The starting design is a 72-residue minibinder that lays two helices against ribosome-binding factor A from Treponema pallidum.

Target sequence: MKQVSQLRVRKLGEHIRAEIAQLIMLGKIKDPRVSPFLSVNWVDVSGGMVCARVYVSSFMGKYKTKQGVQGLESAAGFIRSVLAKKLRLRQCPRLSFVYDESVRDGFSLSRKIDRLESGGVQTEHA

Starting binder sequence: VSPATIDLVHAIFQAIFIILILLVYKEAKERGEDDEEEVEERIDRIEKRLAKIMRTFLEILIKLEEEEDDDQ

Modelled complex:
Amino acid sequence: MKQVSQLRVRKLGEHIRAEIAQLIMLGKIKDPRVSPFLSVNWVDVSGGMVCARVYVSSFMGKYKTKQGVQGLESAAGFIRSVLAKKLRLRQCPRLSFVYDESVRDGFSLSRKIDRLESGGVQTEHA
Amino acid sequence: VSPATIDLVHAIFQAIFIILILLVYKEAKERGEDDEEEVEERIDRIEKRLAKIMRTFLEILIKLEEEEDDDQ
Repeated sequence: MKQVSQLRVRKLGEHIRAEIAQLIMLGKIKDPRVSPFLSVNWVDVSGGMVCARVYVSSFMGKYKTKQGVQGLESAAGFIRSVLAKKLRLRQCPRLSFVYDESVRDGFSLSRKIDRLESGGVQTEHA
Repeated sequence: VSPATIDLVHAIFQAIFIILILLVYKEAKERGEDDEEEVEERIDRIEKRLAKIMRTFLEILIKLEEEEDDDQ
């Protein structure tokens, strides 16, 4: 019972992430502070599905991303109603939007993701 | 439209936007214009134009998938 409930919560979070990302990209959110280049990194749904924390980032810098977060919070009611319809939720969680500081601005070309393995890991095998 | 397609389109247009930002900074350097306000305005215009293109492209993709439902 415990494992199934957590799986359903994670699946809900993934669905919420994708739907919000689509709304942002399509310009369905009518707030000028919401840039279509905002990224929704992940959604953390509380265990009771009462609240969902939406982590938002962008490569455009902290200031512009925070403006986007404020715009998303202003449109939270609209976003919630869309989610409830598309995901067929009888009780859609409340949406809380937060700036995700763990994502680097403009990370695509100038950033190299190196997996630095410690010398204690076997590196001589293929 | 699958979530993977949405993420792919977003990543492509973000990469394009980053390249355009770099070009704006290069152009400002070549002209000797270091006015931060002017550069920010250029970037803002590019963002708005690119966002319209991205939105239109995604809408076309969604319509194409809907038309495949009528392919019988």

All structures and outcomes described here are computed predictions, not laboratory measurements.

Both helices cover a largely hydrophobic patch formed by target M25, L26, P36, F37 and F59. The binder's first helix contributes I6, V9, H10, Q14, F17, I18 and I21, and its second contributes L50, A51, M54, R55, L58 and I62. Salt bridges join binder D7 to target R17, and binder D44 and E47 to target K64. Every substitution below is in the binder.

## Q14S and I60T

Binder Q14 hydrogen-bonds to target S39 and rests against target F59, while binder I60 makes no stable contact. When Q14S and I60T are introduced into the starting design, predicted binding holds steady.

Serine keeps the F59 contact but loses the hydrogen bond. Elsewhere, the binder releases target A18 and reaches target S118, T123 and E124, so gains may offset losses. The starting design is retained.

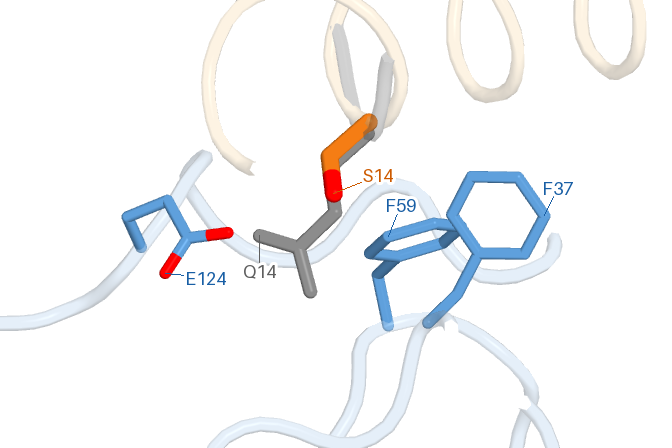
Q14S near target F37, F59 and E124, with the old binder overlaid on the new pose, the old side chain gray, the new one orange and target residues blue. Dashes in these pictures mark polar contacts in a single prediction; a bond that most other predictions lack is treated as absent in the text.

## H10I and E47W

Binder H10 touches target M25, F37 and S39 and hydrogen-bonds to the target backbone at P36 and L38. Binder E47 hydrogen-bonds to target S35, touches F37 and pairs with K64. As a variant of the starting design, the H10I/E47W mutant is predicted to be a far weaker binder.

No reliable bound arrangement emerges, so its contacts cannot be read. Replacing a carboxylate with a bulky indole would remove a salt bridge, and isoleucine cannot form histidine's hydrogen bonds, but the two effects are not separated. Neither substitution is kept.

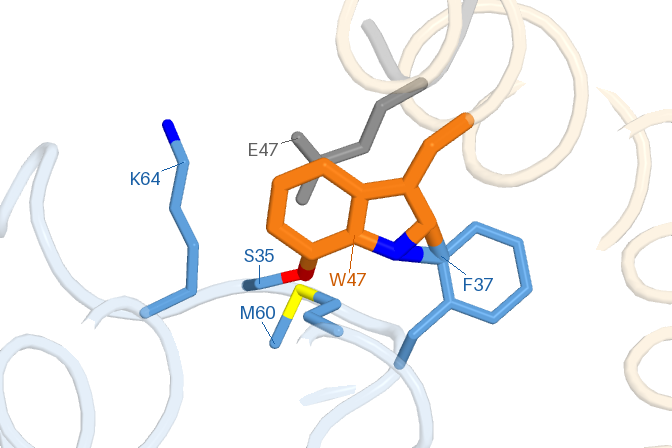
E47W with target S35, F37, M60 and K64.

## Q14T and I46V

This mutant changes binder Q14, the partner of target S39 and F59, together with binder I46, which has no lasting target contact. For predicted binding, Q14T with I46V is slightly beneficial.

Threonine stays against target F59 without bonding to S39, and the valine remains off the interface. A compact, branched side chain may suit the aromatic neighbor, although either substitution could be responsible. Both are carried forward.

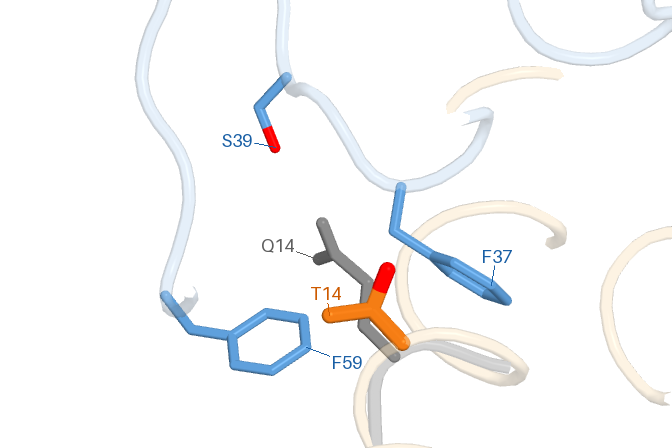
Q14T with target F37, S39 and F59.

## V1P and D71N

Binder V1 lies in the N-terminal loop and D71 near the end of the second helix, and neither consistently touches the target. Against the target, the V1P/D71N mutant is predicted to perform better than the best design so far.

The new residues make no stable contacts either, so the interface does not explain the gain. Proline may restrict the terminus, or asparagine may ease repulsion in the acidic tail. Both are carried forward.

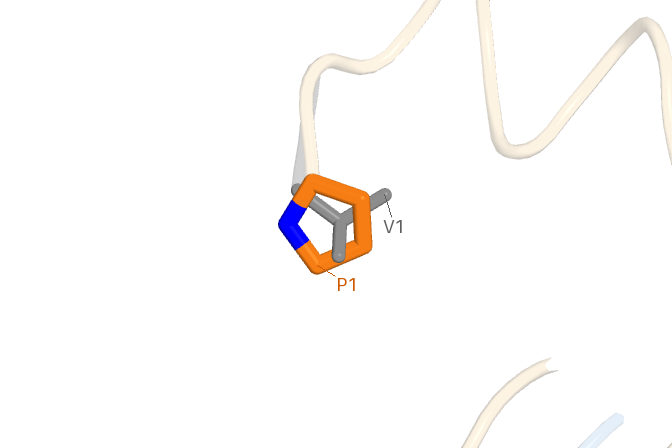
V1P, with no target residue near enough to draw.

## P3A and H10Y

In the first helix, binder P3 rests on target A18, and binder H10 lies against target M25 and the stretch from P36 to S39. In the presence of P3A and H10Y, modelled binding appears essentially unaffected.

Alanine only grazes target R17 and A18. Tyrosine contacts target M25, F37, L38 and S39 and hydrogen-bonds to the F37 backbone, suggesting that another ring can do much of histidine's work. The mutant is not adopted.

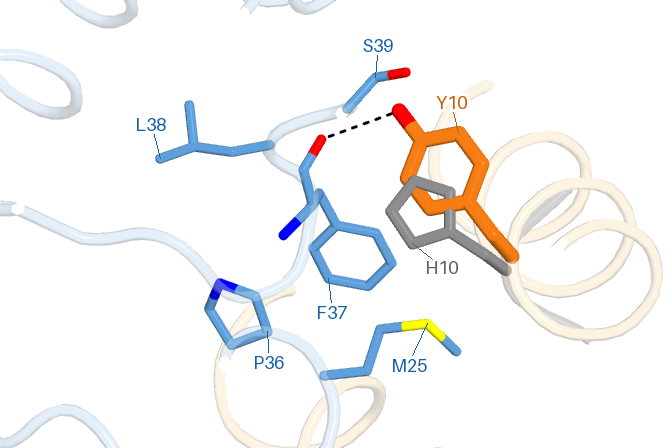
H10Y with target M25, P36, F37, L38 and S39.

## L22K and E40Q

Binder L22, in the first helix, and E40, in the second, both lack a regular target partner. The prediction for L22K with E40Q: a slightly better binder.

The lysine finds no stable partner, and the glutamine merely brushes target K64, so contacts offer little explanation. Both changes make this acidic binder less negative, which could have an indirect effect. Both join the best design so far.

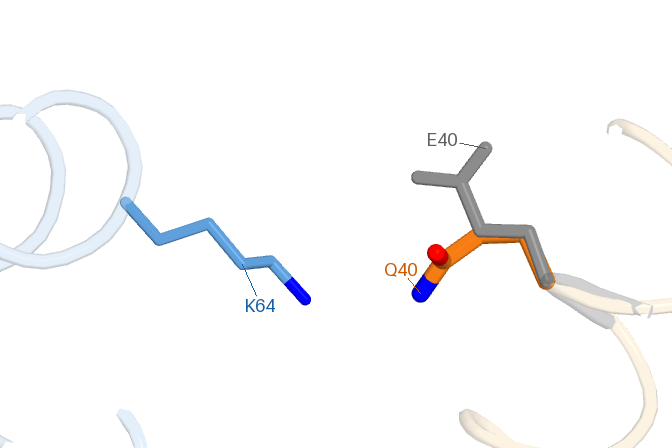
E40Q with target K64.

## P1T and F17V

Binder P1 now lightly touches target Q22, while binder F17, in the first helix, lies against target F37 and F59. When P1T and F17V are introduced into the best design so far, predicted binding declines.

Threonine has no stable contact. Valine still reaches both target rings, but binder L50 loses target F37, and new contacts form with target R111 and E117. The smaller side chain probably fills this aromatic site less well, though losing the proline may also matter. Neither change is kept.

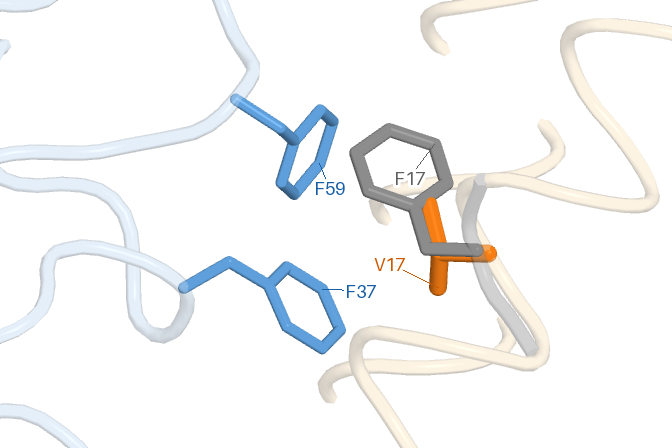
F17V with target F37 and F59, the old binder overlaid on the new pose.

## P1Y and L50H

Binder P1 skims target Q22, and binder L50 meets target F37 from the second helix. As a variant of the best design so far, P1Y/L50H is predicted to be a far weaker binder.

Tyrosine does not settle on the target. Histidine still touches target F37, but binder F17 shifts from target F59 to M60, and binder I6 and V9 lose target Q22 and M25, respectively. A polar ring may be costly in this hydrophobic cluster, although the terminal substitution could share the blame. The mutant is discarded.

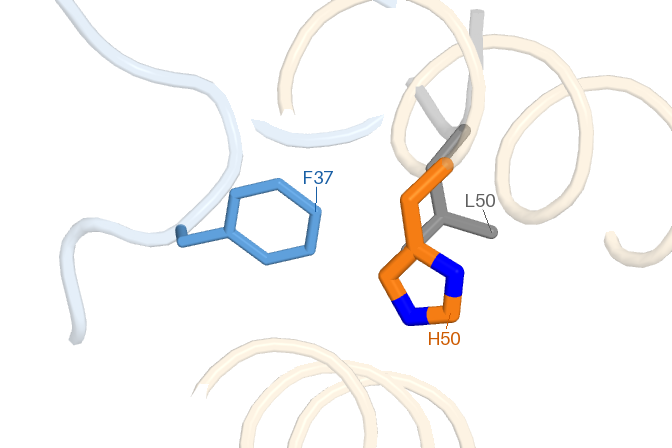
L50H with target F37.

## P3Y and H10L

Binder P3 contacts target A18, while binder H10 combines packing with hydrogen bonds to the target backbone at P36 and L38. For predicted binding, P3Y with H10L is harmful.

Tyrosine reaches target E14, H15 and A18 and hydrogen-bonds to H15. Leucine retains target M25, F37 and S39 but forms no backbone bonds. It may fit this surface less well than a flat ring, or the tyrosine may carry a cost despite its added contacts. Neither is retained.

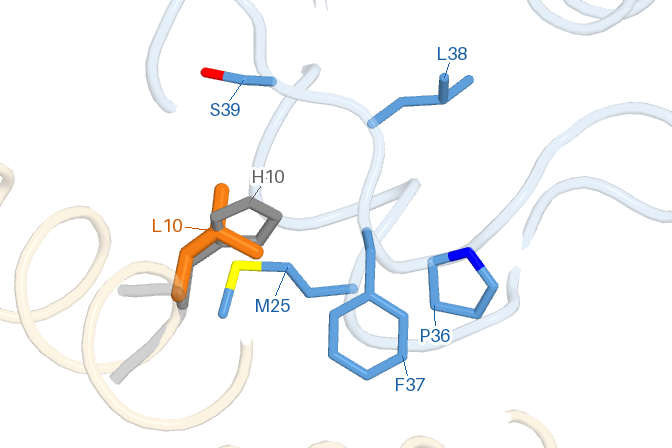
H10L with target M25, P36, F37, L38 and S39.

## H10F and T14S

Binder H10 bonds to the target loop at P36 and L38, and binder T14, one helical turn along, leans on target F59. Against the target, the H10F/T14S mutant is expected to perform on par with the best design so far.

Phenylalanine contacts target M25, F37, L38, S39 and G106, while serine makes only marginal contact with target F37 and F59. Broad packing by the ring may compensate for the missing hydrogen bonds. The best design so far is unchanged.

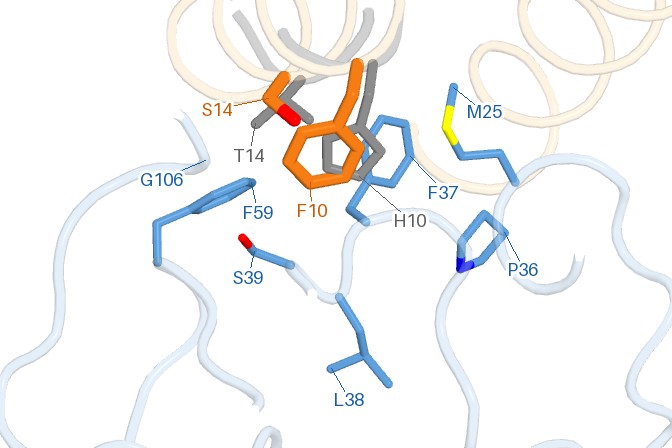
H10F and T14S with target M25, P36, F37, L38, S39, F59 and G106.

## I6V and M54R

Binder I6 touches target Q22 and M25 from the first helix, and binder M54 covers target M25, P36 and F37 from the second. In the presence of I6V and M54R, modelled binding appears diminished.

Valine keeps only target M25. Arginine contacts target M25 and F37 and hydrogen-bonds to the P36 backbone, while binder H10 loses its own bond there and its F37 contact. A charge in the hydrophobic patch and a shorter reach at position 6 are both plausible costs. Both substitutions are dropped.

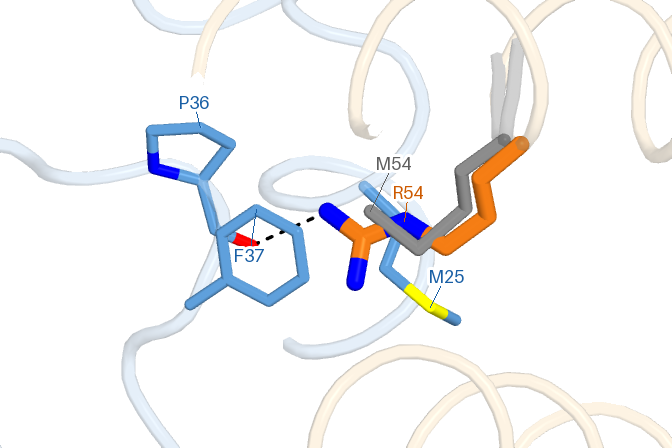
M54R with target M25, P36 and F37, the old binder overlaid on the new pose.

## P1V and I6V

Binder P1 has a glancing contact with target Q22, and binder I6 sits against target Q22 and M25. The prediction for P1V with I6V: a worse binder.

Binder V1 has no stable partner, and V6 again misses target Q22, while new contacts appear elsewhere with target L109 and I113. Both mutants containing I6V decline, which suggests that side-chain size matters here. However, this one also reverses part of the favorable V1P/D71N pair. It is not kept.

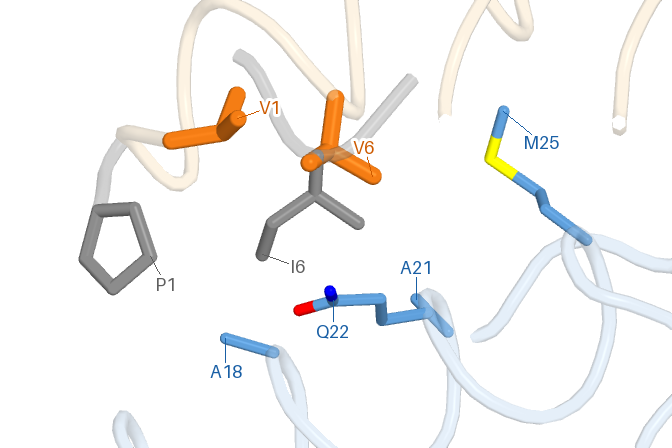
I6V and P1V with target A18, A21, Q22 and M25.

## H10D and I19L

Binder H10 engages target M25 and the P36 to S39 segment, whereas binder I19, in the same helix, has no consistent contact. When H10D and I19L are introduced into the best design so far, predicted binding holds steady.

The leucine stays off the interface. Aspartate keeps target M25 but trades that segment for a salt bridge to target K112, and binder D7, L8 and T14 gain target R115, L116 and L109, respectively. These new partners probably compensate, so the result does not show that aspartate suits the original site. The mutant is not adopted.

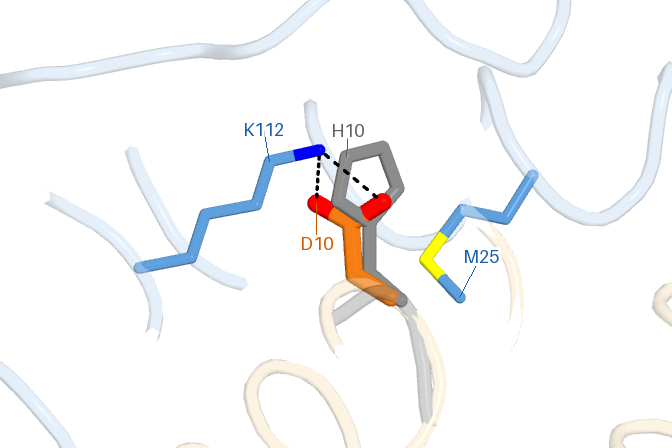
H10D with target M25 and K112, the old binder overlaid on the new pose.

## I6M and T14I

Binder I6 contacts target Q22 and M25, and binder T14 contacts target F59. As a variant of the best design so far, I6M/T14I is predicted to be a slightly stronger binder.

Both new residues keep those partners, with methionine adding target L26 and isoleucine adding target F37. Binder V9 loses target M25, and binder H10 loses target S39 and its bond to L38. Wider hydrophobic coverage may narrowly outweigh these losses, though neither substitution is tested alone. Both are kept.

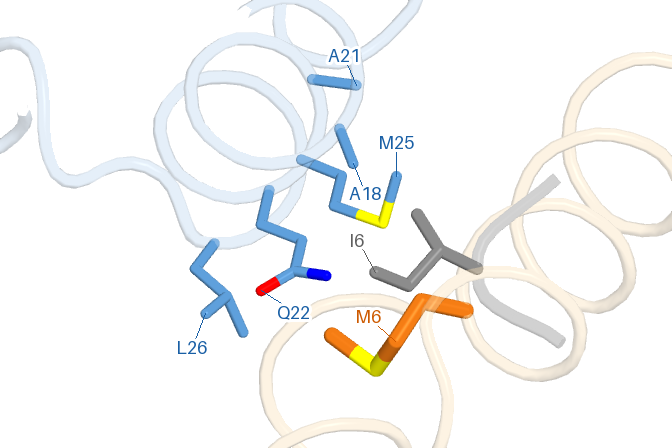
I6M with target A18, A21, Q22, M25 and L26.

## The final design and what the target favors

The best design overall carries V1P, I6M, Q14I, L22K, E40Q, I46V and D71N. It is predicted to bind far better than the starting design, and its interface is modelled with confidence.

Final binder sequence: PSPATMDLVHAIFIAIFIILIKLVYKEAKERGEDDEEEVQERIDRVEKRLAKIMRTFLEILIKLEEEEDDNQ

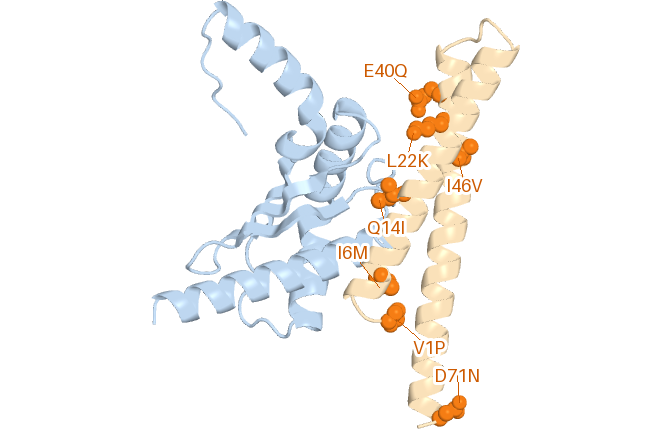
The final complex, with the target pale blue, the binder pale orange and side chains that differ from the start as orange spheres.

The predictions favor hydrophobic coverage of target M25, L26, P36, F37 and F59. On the binder's first helix, this means a long nonpolar side chain at position 6, a branched one at 14 and an aromatic ring at 17, alongside I18. On the second, it means nonpolar L50 and M54, supported by A51, L58 and I62, which are never varied. Binder position 10 is more tolerant: tyrosine and phenylalanine mutants match histidine, as does an aspartate mutant with different partners. Acidic binder residues 7, 44 and 47 maintain salt bridges to target R17 and K64. Binder P1 and N71 are favored as a pair, for reasons the contacts do not reveal.

Because substitutions come in pairs, individual cautions remain inferences. The predictions argue against shrinking binder positions 6 or 17, placing polar or charged groups at 50 or 54, using branched aliphatic residues at 10, and replacing the carboxylate at 47 with a bulky ring.